# Designing a minibinder against an Acinetobacter integrase domain

Our target is the integrase DNA-binding domain-containing protein from the Acinetobacter calcoaceticus/baumannii complex.

Target sequence: MAKQIKPLSSTQCESAKPKEKDYSLYDGQGLILFVRKNGSKVWRFKYKRPNGKDGLMTLGNYPALTLKEARERRGIYLNQLANDIDPINQIKIEEAKNSDEFSFERIARAWHAAYKQQVNGMRIPLEKP

Starting binder: SMFAGYGVSEERQQRLEDAYFNLYAYFEEAKGDIEAAIAAWRESTDPEDHPLVEEKFRRNFGPN

Computed backbone of the complex, before any changes:
Amino acid sequence: MAKQIKPLSSTQCESAKPKEKDYSLYDGQGLILFVRKNGSKVWRFKYKRPNGKDGLMTLGNYPALTLKEARERRGIYLNQLANDIDPINQIKIEEAKNSDEFSFERIARAWHAAYKQQVNGMRIPLEKP
Amino acid sequence: SMFAGYGVSEERQQRLEDAYFNLYAYFEEAKGDIEAAIAAWRESTDPEDHPLVEEKFRRNFGPN
């Protein structure tokens, strides 16, 4: 029954204290605030993958990623799962796109530097007859 | 619980799940090197929990 887990409050997330061992607070529908003994707090999404395996992924650190933002991401992932799309595969696809865009920017930066050096080189040859 | 049906108490099921979540942290720190992660995690985890957690973790994140 979905009523078994009380949703977290912002106060519960903020006031959660580290313990002798790592522990979890559950918001329901797979969203977990993982509280490490070192004091860090991390959002995770626990789910059943379309391939039948148990999925678990880190969404981001609390409080940089807020309870509201973590819930919004859960909503996206639950919708993907409803359409037999595995969220972790979608994240890997997006990370690959961002890496390719970063590599493109590095190439563009190198091309811009080469153009700048070409202009300076033309000036130098003109000064040496 | 991901350890339901293992013939263990609800309290132990939660302990095993917590240990599994802890192993995942080692796995991320090891950048997906599952054997390095398990080795480091074992040093901080009750040996009684090693077999069940490692087996399930390898099933979910191991090679295949």
């Amino acid at each position: 029954m979905a009523k078994q887990i009380k949703p977290l409050s912002s106060t519960q997330c903020e006031s959660a204290k580290p313990k002798e061992k790592d522990y979890s607070l559950y918001d329901g529908q797979g969203l977990i605030l993982f509280v490490r003994k070192n004091g860090s707090k991390v959002w995770r999404f626990k789910y059943k993958r379309p391939n039948g395996k148990d999925g678990l992924m880190t969404l981001g650190n609390y409080p940089a990623l807020t309870l509201k933002e973590a819930r919004e991401r859960r909503g996206i992932y639950l919708n993907q799962l409803a359409n037999d799309i595995d969220p972790i595969n979608q994240i890997k696809i997006e990370e690959a796109k961002n890496s390719d865009e970063f590599s493109f920017e590095r190439i563009a930066r190198a091309w811009h530097a080469a153009y700048k050096q070409q202009v300076n080189g033309m000036r130098i040859p003109l000064e040496k007859p | 619980s991901m350890f339901a049906g293992y013939g263990v108490s609800e309290e132990r099921q939660q302990r095993l799940e917590d240990a599994y979540f802890n192993l995942y942290a080692y796995f991320e720190e090891a950048k997906g090197d599952i054997e390095a992660a398990i080795a480091a995690w074992r040093e901080s985890t009750d040996p009684e929990d090693h077999p069940l957690v490692e087996e399930k973790f390898r099933r979910n994140f191991g090679p295949n």

Every structure and outcome here is a model's prediction, and none is a laboratory measurement.

## Round 1

We begin with three mutations in the binder: Q to A at position 14, E to M at 28, and N to H at 60. Predicted binding is far weaker, and the starting design remains our template.

The original side chains hydrogen-bond to the target's Y26, T58 and D54 backbone, respectively. Alanine and methionine are poor substitutes for polar groups, and histidine changes the geometry. The variant cannot be placed reliably on the target, so we cannot tell which loss matters.

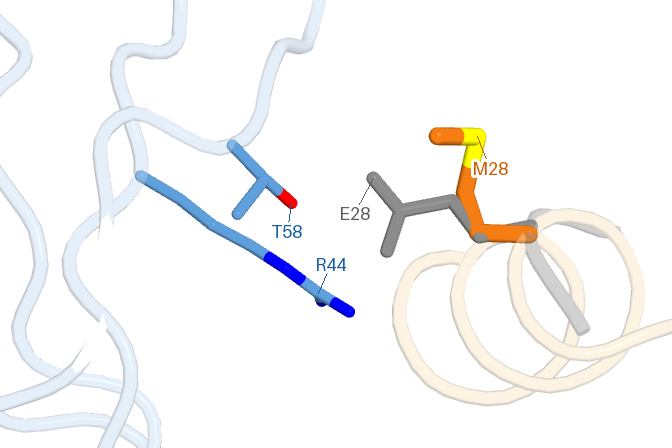
E to M at position 28 beside target R44 and T58, with the old side chain gray, the new one orange and target residues blue. Only one of the repeated predictions is pictured each time, with dashes for its possible hydrogen bonds; the text goes by what most predictions agree on, which may be fewer bonds.

## Round 2

Next come E to R at position 17, Y to R at 24, and N to Q at 60. The predicted effect is strongly negative.

In the template, E17 forms a salt bridge with target K46, while Y24 lies against target L56 and hydrogen-bonds to its backbone. No dependable binding arrangement emerges. Adding two arginines opposite a surface rich in lysine and arginine is a plausible cause, though lengthening the amide at 60 could contribute.

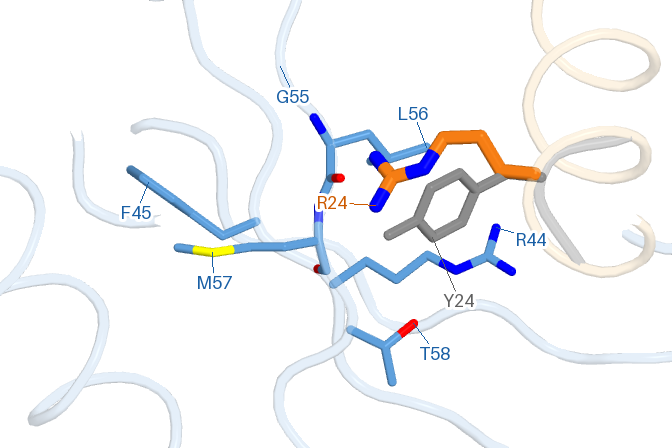
Y to R at position 24, near target R44, L56 and M57.

## Round 3

Now we try N to Q at position 22, alone. This is computed to be highly unfavorable.

The binder's N22, on its first helix, hydrogen-bonds to D22 in a target loop. Glutamine offers the same amide one carbon farther out, yet the model can no longer settle on a complex. The contacts do not explain so large an effect.

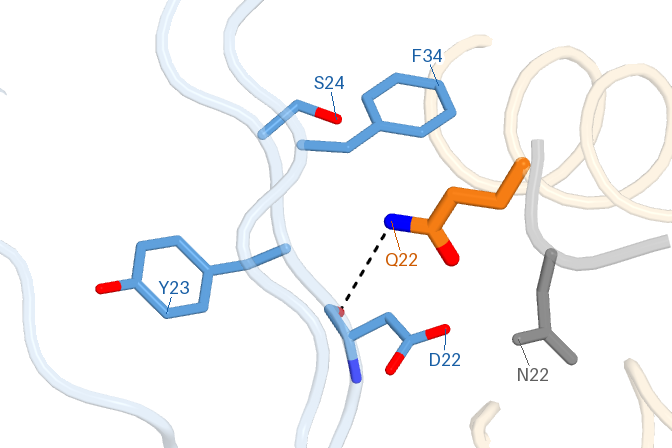
N to Q at position 22, near target D22, S24 and F34.

## Round 4

We change M to K at position 2, N to R at 22, and E to S at 29. Predicted affinity is much lower.

The binder's M2, in the opening loop, rests against target K46 and D54, and its E29 pairs with target R36. These mutations add two positive charges and remove a negative one, which probably suits this basic surface poorly. Arginine could in principle pair with target D22, but we get no trustworthy structure to check.

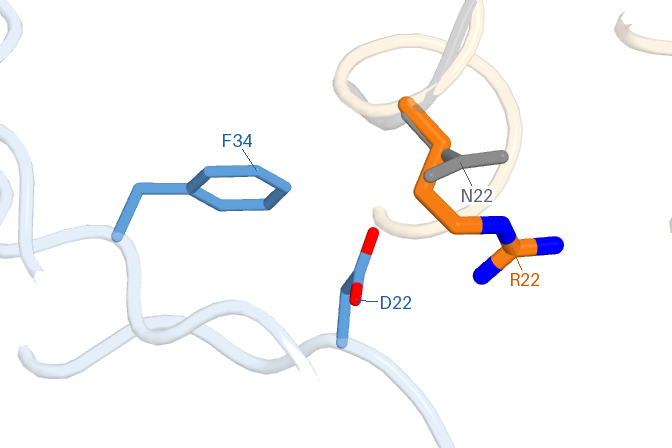
N to R at position 22, near target D22 and F34.

## Round 5

Here we take M to L at position 2, F to H at 21, and Y to K at 24. The combination is computed to be very unfavorable.

The binder's F21 nestles among target S24, I32, F34, K46 and L56, with Y24 sharing L56 one helical turn away. Putting polar residues at both positions likely disrupts a hydrophobic patch, although the binding mode is too uncertain to separate the mutations.

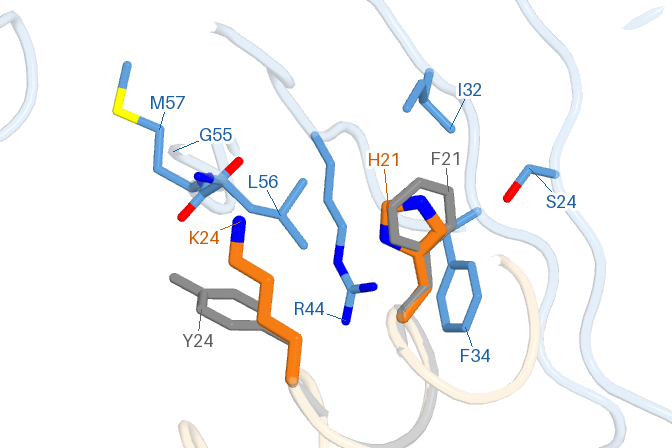
F to H at position 21 and Y to K at 24, near target I32, F34, R44 and L56.

## Round 6

We make one mutation, N to D at position 60. Predicted binding is stronger, and this becomes the template.

Aspartate has nearly the shape of asparagine. From the third helix, it still touches target D54 and hydrogen-bonds to its backbone, despite bringing two negative charges together. Elsewhere, the binder's Y20 now meets target L56, N22 hydrogen-bonds to target R36, and K56 fits more closely against target D54. The gain may reflect this resettling, or a better charge match to the basic surface overall.

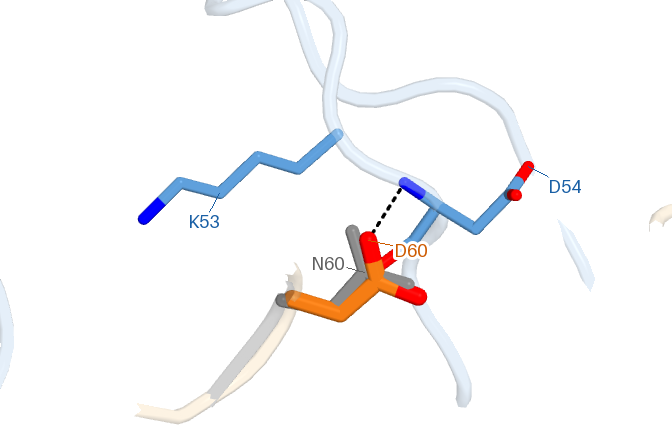
N to D at position 60, near target K53 and D54.

## Round 7

Onto that template we put N to Q at position 22, Y to F at 24, and K to R at 56. Predicted affinity is far lower.

The template's N22 bonds to target R36, its Y24 contacts target R44, L56 and M57, and its K56 makes a salt bridge with target D54. Each swap is conservative, yet the variant has no well-defined placement. Glutamine at 22 is a suspect after round 3, but it is not isolated here.

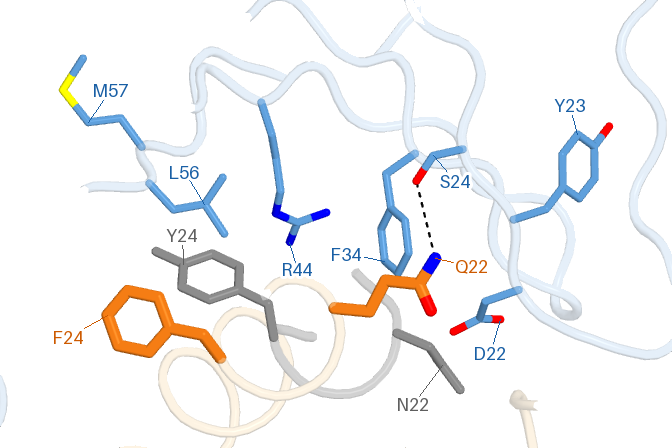
Y to F at position 24 and N to Q at 22, near target D22, F34, R44 and L56.

## Round 8

Consider F to K at position 21, N to Q at 22, and Y to F at 24. The predicted effect is heavily negative.

Lysine replaces the ring that covers target I32 and F34, putting a positive charge near target R44 and K46. That looks costly. Still, the model offers no credible complex, and the other two mutations also appeared in round 7, so we cannot single out the lysine.

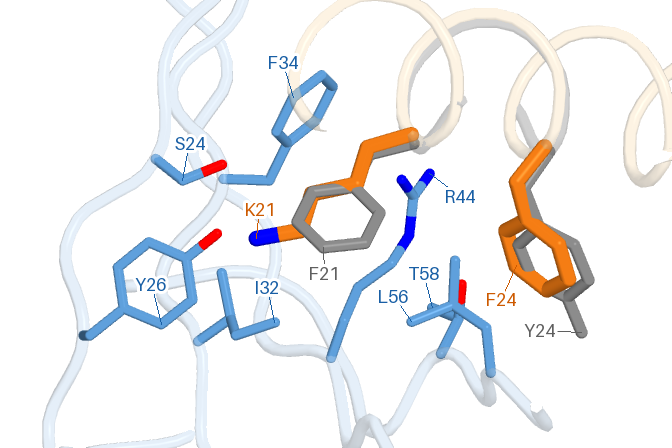
F to K at position 21 and Y to F at 24, near target I32, F34, R44 and L56.

## Round 9

This time we have E to D at position 17, E to V at 28, and E to R at 55. Predicted binding is much weaker.

The template's E17 reaches target Y26 and K46, and its E28 reaches target T58, while E55 has no lasting partner on the target. Aspartate may fall short, valine has no hydrogen-bonding group, and the binder loses negative charge. With the docking unresolved, any of these could be responsible.

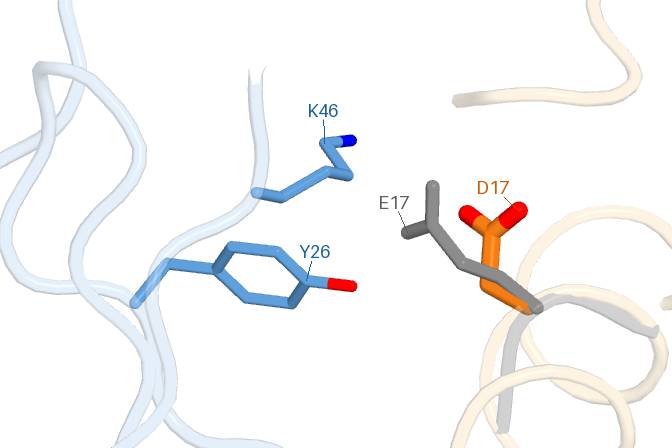
E to D at position 17, near target Y26 and K46.

## Round 10

We combine Y to F at position 24, A to D at 25, and K to R at 56. Predicted affinity is higher, and all three enter the template.

Alanine at 25 only grazed target R36 and R44. Aspartate forms salt bridges with both, though it also sits near the target's acidic D22. The binder's F24 stays against target R44 and L56, giving up the backbone hydrogen bond and the contact with M57. Its R56 keeps the bridge to target D54 while approaching the positive K48.

There are other losses: binder E17 no longer bridges to target K46, Y20 leaves target L56, and N22 switches from target R36 back to D22. The new salt bridges plausibly outweigh all this, but the aspartate is never tested alone.

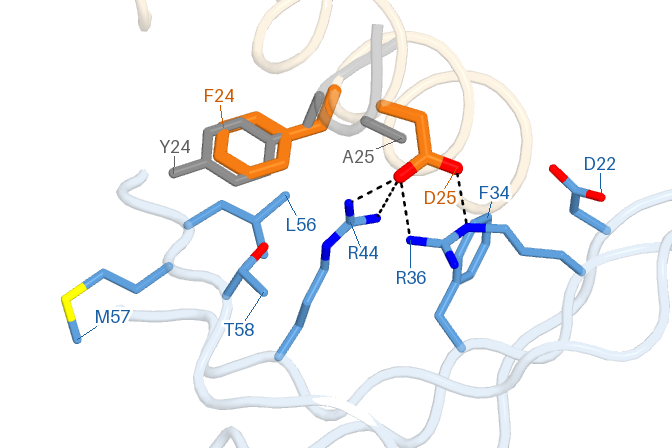
Y to F at position 24 and A to D at 25, near target D22, R36, R44 and L56.

## Round 11

Next are Q to L at position 14, E to W at 17, and D to H at 60. Together they are computed to be sharply unfavorable.

The template's Q14 and E17 both hydrogen-bond to target Y26, and D60 holds the backbone of target D54. No reliable structure results. Greasier side chains may be unable to replace the polar bonds to that tyrosine, and we also lose the aspartate that helped in round 6.

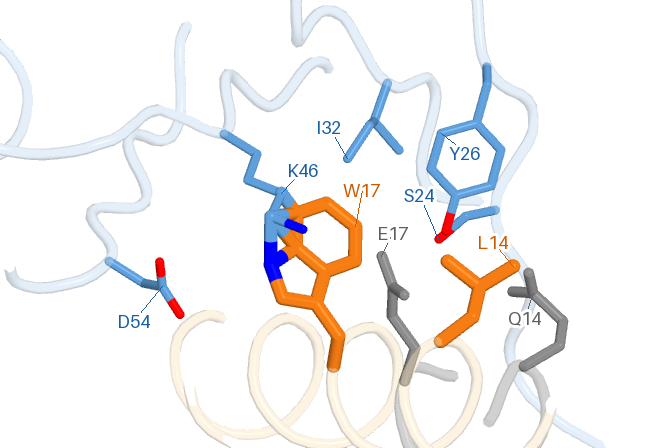
E to W at position 17 and Q to L at 14, near target S24, Y26 and K46.

## Round 12

We try F to Y at position 61. Predicted binding is far weaker.

The binder's F61, on the third helix, only brushes target D54 and L56, yet one added hydroxyl leaves the complex poorly defined. Those light contacts do not account for it. Perhaps the ring occupies a tight, nonpolar space that supports the binder's own fold.

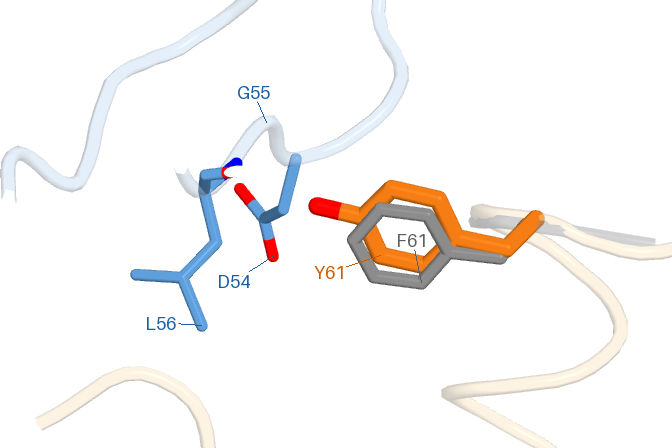
F to Y at position 61, near target D54, G55 and L56.

## Round 13

We return to N to Q at position 22, on the current template. Predicted affinity is essentially unchanged, so we keep asparagine.

Glutamine preserves the hydrogen bond to target D22 and adds some contact with it. Compare round 3: the same mutation behaves very differently on another background. The interface may now be anchored well enough to absorb the extra length.

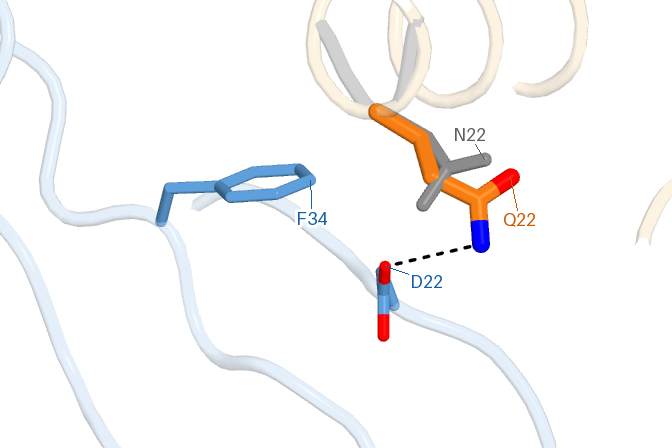
N to Q at position 22, near target D22 and F34.

## Round 14

We take N to Q at position 22 again, with Y to E at 26 and E to K at 43. The predicted effect is about neutral, and the template stays.

The binder's Q22 engages target D22 as before. Its positions 26 and 43 make no consistent contact with the target in either form, which probably explains why they tolerate such different chemistry.

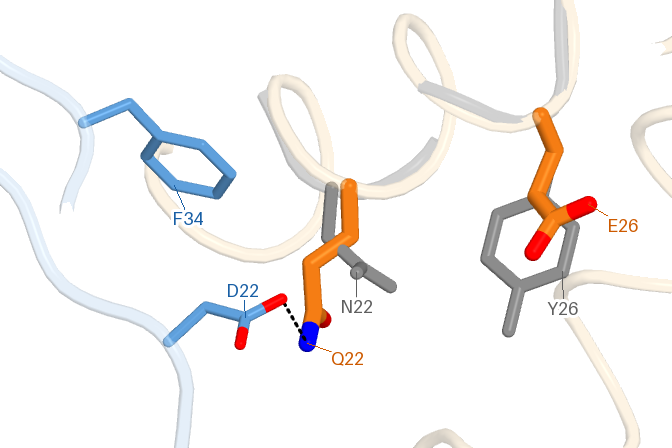
N to Q at position 22 and Y to E at 26, with target D22 and F34.

## Round 15

Now we change A to V at position 40. Predicted binding is about the same, and we retain alanine.

This position lies on the binder's second helix, away from the interface. Neither side chain engages the target, so the extra bulk apparently has nothing to offer.

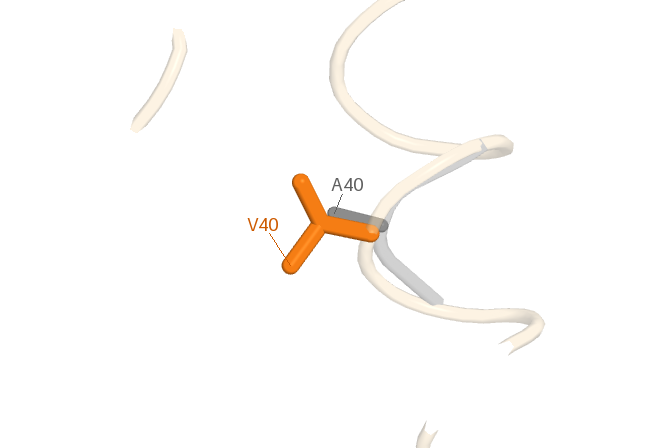
A to V at position 40, with no target residue close enough to draw.

## Round 16

We test M to D at position 2, E to N at 17, and F to H at 21. The set is computed to be unfavorable.

The binder's D2 gains a salt bridge with target K46, but sits near the negative charge of target D54. Asparagine at 17 loses the hydrogen bond to target Y26. Histidine at 21 keeps target I32, F34 and L56, along with the backbone hydrogen bond to R44, but lets go of S24 and K46. Binder Y20 also regains target L56. The shorter reach at 17 and the smaller, more polar ring at 21 may cost more than the new contacts repay.

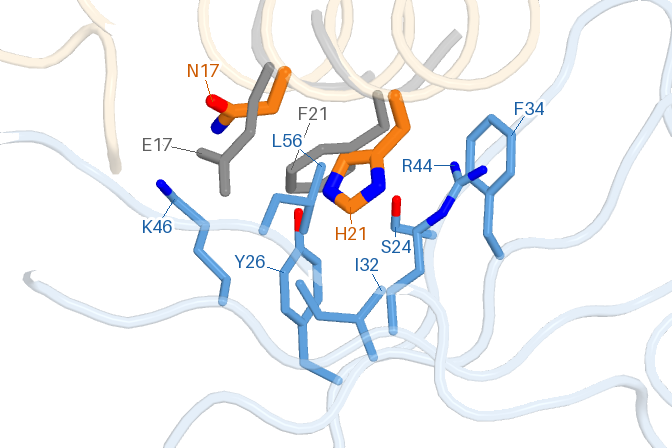
F to H at position 21 and E to N at 17, near target Y26, I32, F34 and K46.

## Round 17

We change F to W at position 24. Predicted affinity is much lower.

The binder's F24 fits against target R44 and L56. With tryptophan, the model finds no convincing way to dock the binder. Both tyrosine and phenylalanine have been accommodated here, so the fused rings are probably too wide.

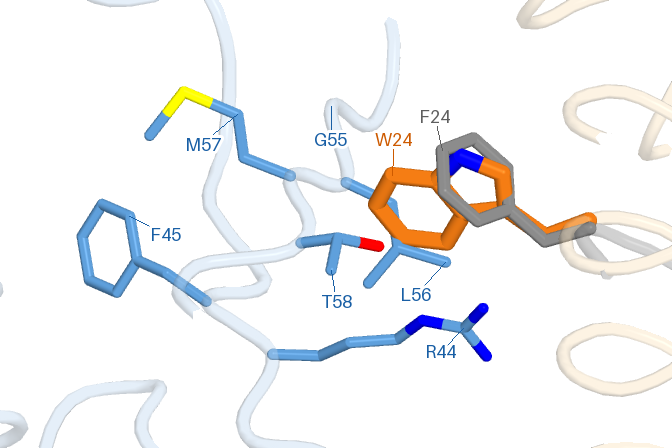
F to W at position 24, near target R44, L56, M57 and T58.

## What this target wants

The best design is the template from round 10: SMFAGYGVSEERQQRLEDAYFNLFDYFEEAKGDIEAAIAAWRESTDPEDHPLVEERFRRDFGPN

It carries Y to F at position 24, A to D at 25, K to R at 56, and N to D at 60. Its interface is modelled with confidence, and its predicted binding is far stronger than at the start.

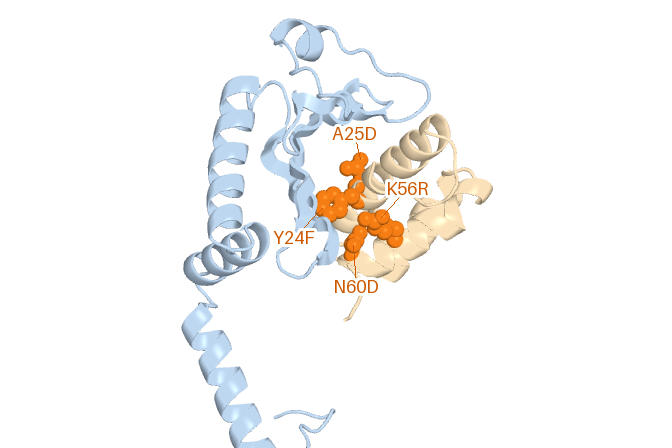
The final complex, with the target pale blue, the binder pale orange and the side chains that differ from the start as orange spheres.

The predictions favor a first helix that lays two aromatic rings on the target's strands: F21 over target I32, F34 and L56, and F24 against target R44 and L56. Around them, they favor polar and acidic side chains with the right reach. Binder Q14 and E17 bond to target Y26, D18 to target S24, and an amide at 22 to target D22. Binder D25 pairs with target R36 and R44, and E28 with target R44 and T58. From the third helix, R56 and D60 hold target D54 by its side chain and backbone.

The predictions argue against tryptophan at binder position 24 and tyrosine at 61. Less certainly, because these mutations came in groups, they disfavor polar replacements for the two rings, loss of the hydrogen bonds to target Y26, and extra positive charge facing the target's lysines and arginines.